The starting design is a nanobody (VHH) set against a bacterial ParE-like toxin domain-containing protein. All structures and binding effects described here come from computation, not measurement.

Target sequence: MKLVFTEKFKKDYKKLSPAIQRQTDKKLKFFAEKPFHTSFRIKKMQSKVGIYEASINMQYRFLFQIDGSTCILLRIGKHNILEK

Starting nanobody: DVQLVESGGGLVQAGGSLRVSCAASGRTFSINAMGWFRQAPGKEREFVAAIIWLIGVTYYADSVKGRFTISRDSAKNTVYLQMNSLKPEDTAVYYCAAEADDTDSEVGDERYYQYWGQGTQVTVSS

The two are predicted to dock like this:
Amino acid sequence: MKLVFTEKFKKDYKKLSPAIQRQTDKKLKFFAEKPFHTSFRIKKMQSKVGIYEASINMQYRFLFQIDGSTCILLRIGKHNILEK
Amino acid sequence: DVQLVESGGGLVQAGGSLRVSCAASGRTFSINAMGWFRQAPGKEREFVAAIIWLIGVTYYADSVKGRFTISRDSAKNTVYLQMNSLKPEDTAVYYCAAEADDTDSEVGDERYYQYWGQGTQVTVSS
């Protein structure tokens, strides 16, 4: 799976603590290999067509969409912020 | 293990431009970030720039923001530092660094990086 990162995702990433950034890096490497692994707890977002949510850990999520064989990463942050 | 080889250093006039490169070989799949540090004679080694390998997020020291650009070529496992508007105070040995293991350190801290190149000299004349 090819990953593409938006400028908004990159800005969100820079706001994360170093520890969460490291977890994000590892999780995204794994996501590129096995995007539907159960540990990601992927969910469709009800309010936004074609947008999915996946887990970094218990508190942090990222949003993505799929365009063919490309996964476009949109946002990252705490789950309550992303639901707004 | 990861081996890093810098190239592209040299002598340049103040106000000029120079691009240095760092090619990684060996266990390159494990690289999470690459960066540039520099050390002028008699000074401590200082952070210049870094890039998160997968995501492409970049970081810069305040002293180089707007003048230096870090970029990567994933196919060649190579990181670049484009240095514009060079000043005599940019004169230093420039070291490439790679992070491949987790640490409790930050990307701007040299302790974040486990692998280092031998350095390439950049000299900016007035």

Numbering runs sequentially along each chain rather than following an antibody scheme. The binder's CDR2 loop lays Ile52, Leu54, Ile55, Val57 and Tyr59 against a largely helical patch that includes target Phe5, Phe9, Tyr13, Lys14 and Leu28. CDR1 hydrogen-bonds to target Lys29, while CDR3 meets target Pro18, Arg22 and Lys26. Each variant is compared with the working design, meaning the best so far. Substitutions are always in the binder.

Q: Binder Ile52 rests against target Tyr13, and Thr103 makes a backbone hydrogen bond with target Arg22. Does I52D+T103Y make a better or a worse binder?

A: A much worse one, by prediction, with no reliable placement on the target. Putting a charge beside an aromatic ring may be costly, though the bulky Tyr103 could also be responsible.

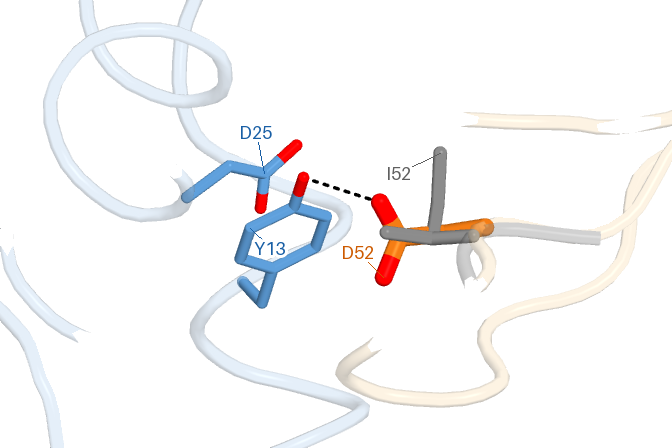
I52D beside target Tyr13 and Asp25, with the old side chain gray, the new one orange and target residues blue. In every panel, a dashed line is a polar contact in that particular model; the text counts only contacts that most of the models share.

Q: Binder Phe29 has a backbone hydrogen bond with target Lys29, and Glu99 has no lasting contact. If F29S+E99N were the only difference, would binding remain the same?

A: No, it is predicted to increase, and this becomes the working design. Ser29 keeps the bond, neighboring Ser30 gains its own to Lys29, and Asn99 stays off the target. A smaller residue may let CDR1 settle, but the substitutions cannot be credited separately.

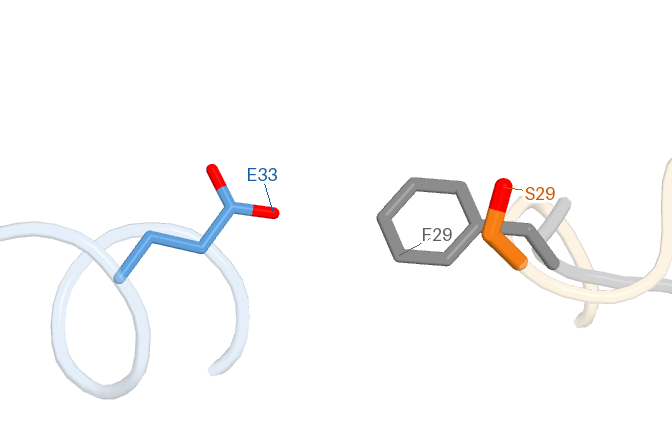
F29S near target Glu33.

Q: Binder Val57 lies against target Lys10, Tyr13 and Lys14, and Asp102 forms a salt bridge with target Lys26. Would V57F+D102R bind more weakly or more strongly?

A: Far more weakly, the prediction says, and no dependable pose emerges. Arginine would face a like charge, and phenylalanine may not fit valine's space.

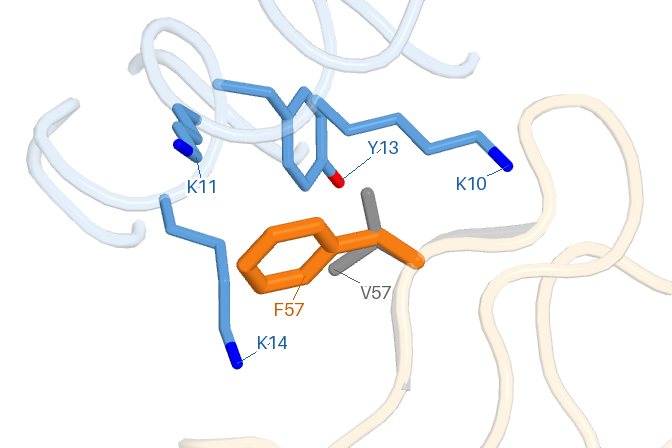
V57F laid onto the earlier design's pose, with target Lys10, Lys11, Tyr13 and Lys14.

Q: Binder Ile55 nestles among target Phe5, Phe9, Tyr13 and Leu28, while Tyr112 grazes target Asp25. Is I55N+Y112N likely to hurt the interaction?

A: Yes, it is expected to. Asn55 retains only Phe5, Asn112 has no stable contact, and the bonds from binder Ser30 and Ser105 disappear. Binder Leu54 newly meets target Asp25, and Asp104 meets target Ala19. A polar amide probably suits this hydrophobic pocket poorly.

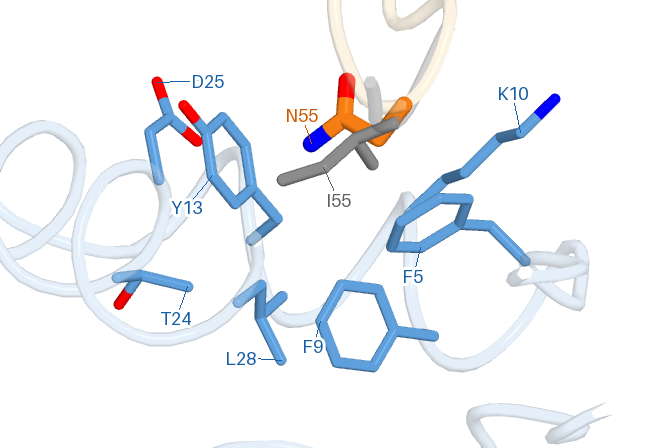
I55N among target Phe5, Phe9, Tyr13 and Leu28.

Q: Binder Leu54 sits against target Phe5, Leu28 and Lys29, and Thr58 makes a backbone hydrogen bond with target Lys14. Would L54D+T58W hurt the binder's grip?

A: Yes, modelled binding weakens sharply, leaving no trustworthy pose. Burying aspartate against nonpolar side chains is a plausible cause, although tryptophan may also disturb the loop.

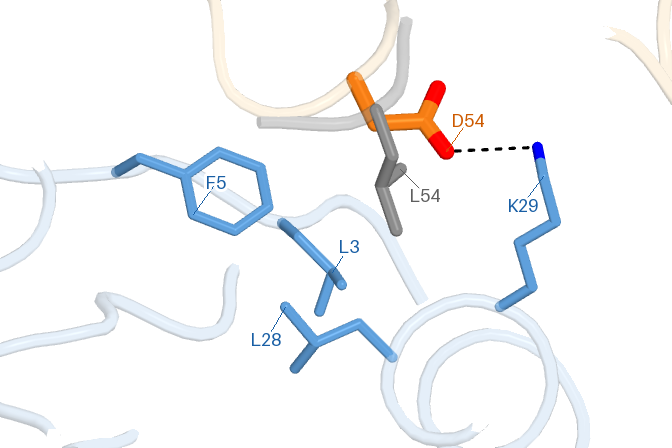
L54D beside target Leu3, Phe5, Leu28 and Lys29.

Q: Binder Ser30 has a backbone hydrogen bond with target Lys29, which Leu54 also touches, along with Phe5 and Leu28. What is the binding outcome of S30D+L54Y?

A: Severely impaired binding is predicted. Asp30 loses its contact, and Tyr54 trades Phe5 for target Leu3. Binder Asp102 gains a salt bridge with target Arg22, but Asn32, Ser105 and Glu106 lose their contacts. The larger ring may shift the whole binder.

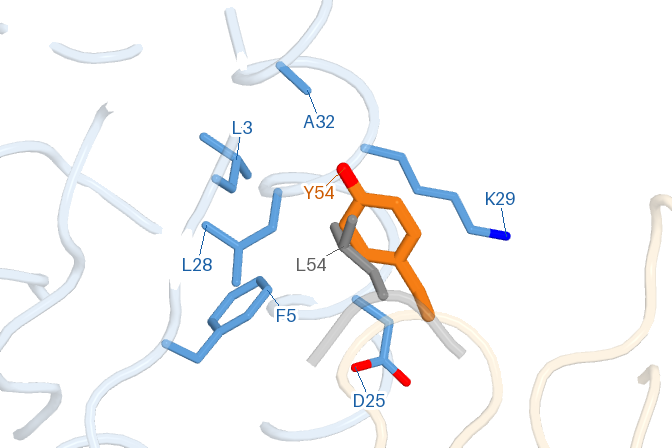
L54Y with target Leu3, Phe5, Leu28 and Lys29.

Q: Binder Leu54 and Ile55 together cover target Phe5, Phe9, Tyr13, Leu28 and Lys29. Does L54V+I55W give a better or a worse binder?

A: A far worse one in the model, which cannot place it with confidence. Both residues remain hydrophobic, so shape probably matters: valine may fall short, and tryptophan may overfill the pocket.

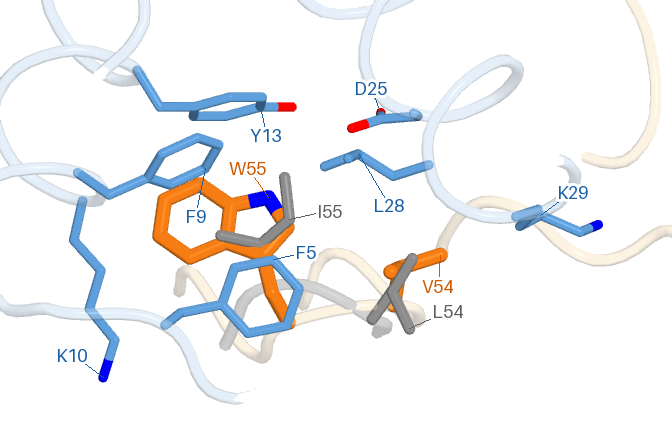
L54V+I55W near target Phe5, Phe9, Tyr13, Leu28 and Lys29.

Q: Binder Ile55 fills the pocket beside target Phe9, and Val57 meets target Lys10, Tyr13 and Lys14. With I55L+V57Q, would binding remain the same?

A: No, computed binding drops steeply, and the pose becomes uncertain. Leucine branches differently from isoleucine, while glutamine brings a polar group to a spot that seems to suit a compact, nonpolar one.

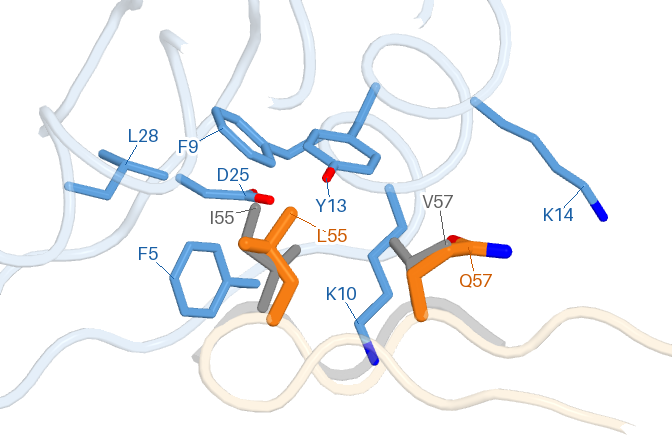
I55L+V57Q near target Phe5, Phe9, Lys10, Tyr13, Lys14 and Leu28.

Q: Binder Leu54 and Ile55 share target Phe5 and Leu28, and Ile55 also reaches Phe9 and Tyr13. Would L54F+I55L bind more weakly or more strongly?

A: More weakly, according to the prediction. Phe54 adds target Leu3 and binder Asp104 gains a salt bridge with target Arg22, but Leu55 misses Phe9 and the Ser30 and Ser105 bonds go. Even conservative changes seem to unsettle the fit. Since a pose survives here with Leu55, Gln57 probably contributes to the previous variant's collapse.

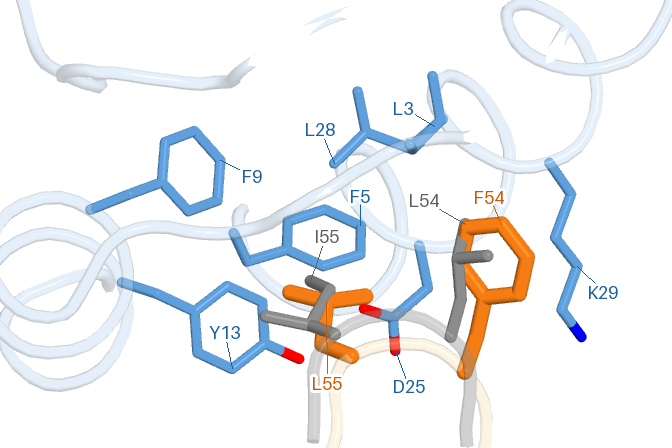
L54F+I55L with target Leu3, Phe5, Phe9, Tyr13 and Leu28.

Q: Binder Ile52 touches target Tyr13, and Asp102 pairs with target Lys26. Is I52V+D102E likely to hurt the interaction?

A: No, it is predicted to help, and the working design adopts both substitutions. Val52 still touches Tyr13, and Glu102 keeps the salt bridge. Glutamate's extra length or valine's smaller bulk may ease the fit, but the unchanged contacts do not say which.

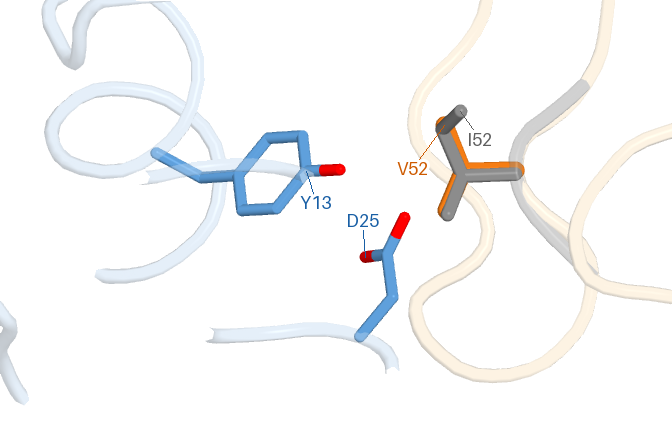
I52V beside target Tyr13 and Asp25.

Q: Binder Ser29 and Ile31 both make backbone hydrogen bonds with target Lys29. Would S29W+I31Q hurt the binder's grip?

A: Yes, the modelled grip weakens. Trp29 has no persistent contact, and Gln31 only brushes Lys29. These side chains probably help shape the loop that presents those backbone groups.

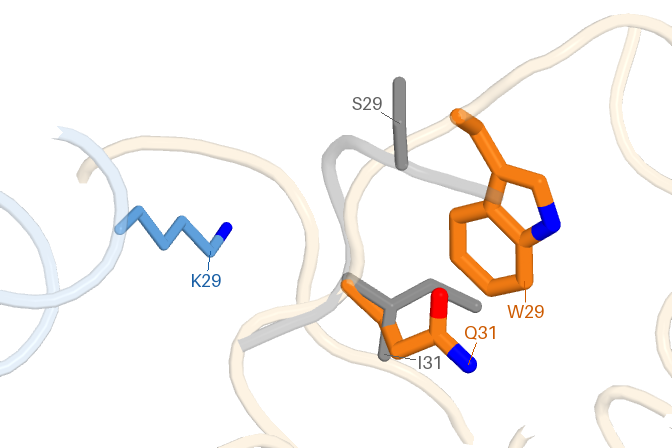
S29W+I31Q near target Lys29.

Q: In the working design, binder Tyr59 leans on target Lys14 and hydrogen-bonds to target Gln21, while Glu102 pairs with target Lys26. What is the outcome of Y59L+E102Q?

A: Predicted binding is greatly impaired, with no credible pose. Leucine lacks tyrosine's ring and hydroxyl, and glutamine lacks the charge for a salt bridge. Either loss could matter.

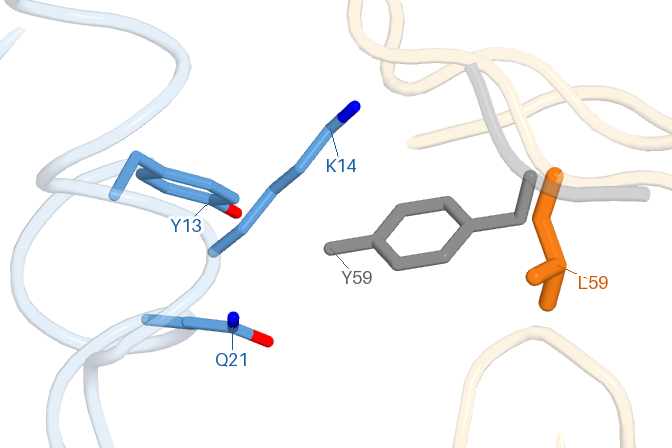
Y59L beside target Tyr13, Lys14 and Gln21.

Q: Binder Tyr59 meets target Lys14 and Gln21, and Glu106 rests on target Pro18. Does Y59D+E106M make a better or a worse binder?

A: A much worse one is predicted. Met106 still meets Pro18, but Asp59 comes away from the target and binder Thr58 loses its bond to Lys14. A short acid apparently cannot replace a ring lying along the lysine's hydrocarbon stem.

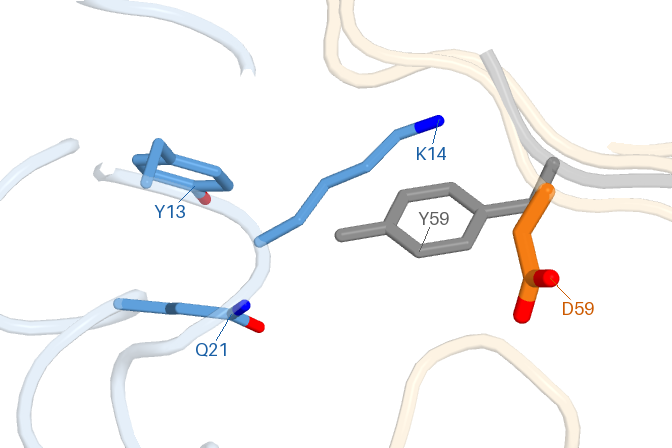
Y59D beside target Tyr13, Lys14 and Gln21.

Q: Binder Ile55 contacts target Phe5, Phe9, Tyr13 and Leu28, and Tyr112 skims target Asp25. With I55V+Y112A, would binding remain the same?

A: No, it is computed to decrease greatly. Val55 no longer reaches Leu28, Ala112 has no regular contact, and binder Thr103 and Ser105 lose their bonds to target Arg22. Valine may underfill the pocket, and the missing tyrosine may have supported CDR3.

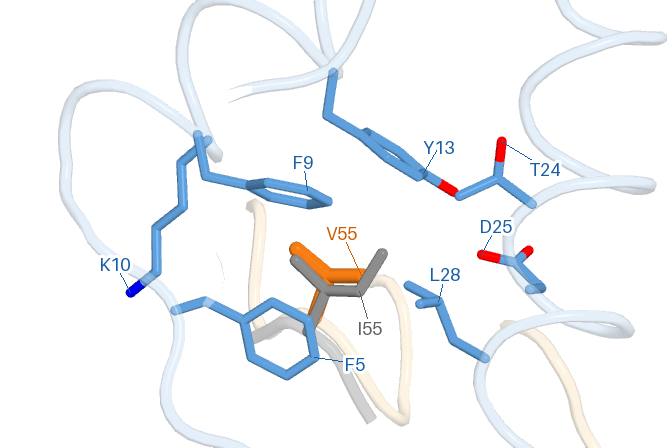
I55V among target Phe5, Phe9, Tyr13 and Leu28.

Q: Binder Ser30 and Thr103 make backbone hydrogen bonds with target Lys29 and Arg22, respectively. Would S30R+T103R bind more weakly or more strongly?

A: More weakly, by prediction. Arg103 keeps its bond, but Arg30 makes only glancing contact with Lys29, and binder Ser105 lets go of Arg22. Added positive charge probably sits badly against this basic surface.

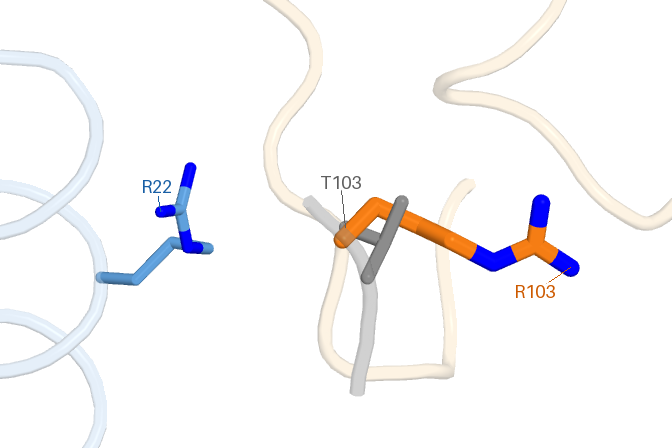
T103R beside target Arg22.

Q: Binder Gly108 and Gln114, both in CDR3, have no consistent contact with the target. Is G108H+Q114N likely to hurt the interaction?

A: No, it is expected to help, and both substitutions join the working design. Neither new residue holds the target, so contacts do not explain the gain. An effect on loop shape is possible.

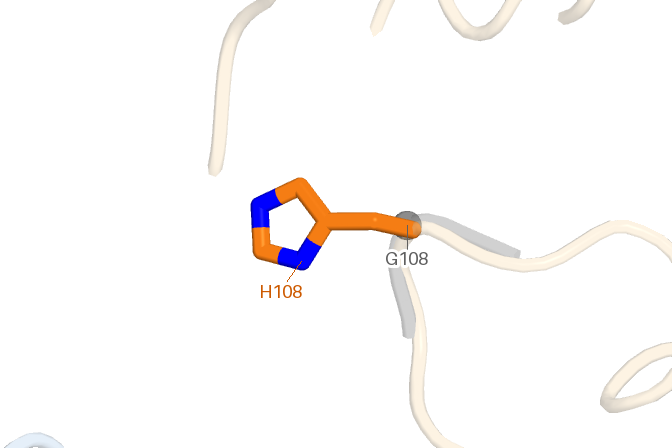
G108H, with no target residue close enough to be drawn.

Q: Binder Ile55 lies among target Phe5, Phe9, Tyr13 and Leu28, and Gly56 lightly touches target Lys10. Would I55P+G56S hurt the binder's grip?

A: Yes, predicted binding falls a long way. Pro55 keeps the aromatic contacts but loses Leu28, and Ser56 still just skirts Lys10. Proline's shorter reach may be responsible, or either substitution may strain the loop's backbone.

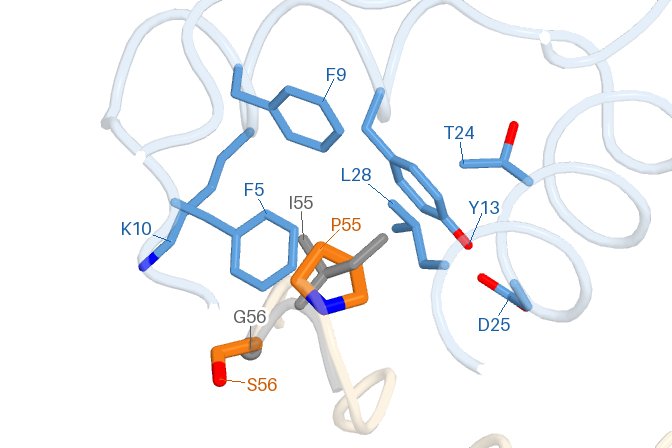
I55P+G56S near target Phe5, Phe9, Lys10, Tyr13 and Leu28.

The best design overall carries F29S+I52V+E99N+D102E+G108H+Q114N. It has a confidently modelled interface and is predicted to bind far better than the starting nanobody.

Final nanobody: DVQLVESGGGLVQAGGSLRVSCAASGRTSSINAMGWFRQAPGKEREFVAAIVWLIGVTYYADSVKGRFTISRDSAKNTVYLQMNSLKPEDTAVYYCAANADETDSEVHDERYYNYWGQGTQVTVSS

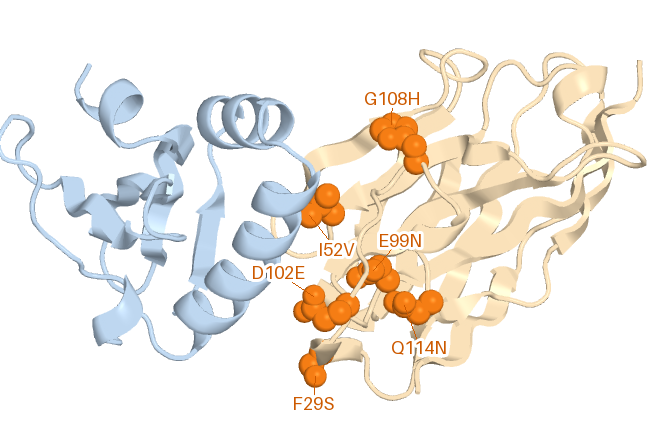
The whole final complex, with the target pale blue, the binder pale orange and side chains that differ from the start as orange spheres.

Because substitutions come in pairs, preferences at single positions are inferences. The predictions favor a closely fitted hydrophobic CDR2: binder Leu54 against target Phe5, Leu28 and Lys29, and Ile55 among target Phe5, Phe9, Tyr13 and Leu28. Every variant altering either position fares worse, even with similar side chains. Beside them, the predictions favor compact nonpolar residues at binder positions 52 and 57, near target Tyr13, and tyrosine at 59, along target Lys14.

Around this core, they favor an acid at binder position 102, facing target Lys26, and small serines at 29 and 30 in the loop that bonds to target Lys29. Binder Thr58, Thr103 and Ser105 are worth keeping for their backbone bonds to target Lys14 and Arg22. The changes to avoid, on these predictions, are polar, charged or oversized groups in the hydrophobic patch, shorter side chains at position 55, and positive charge facing the target's lysines and arginine.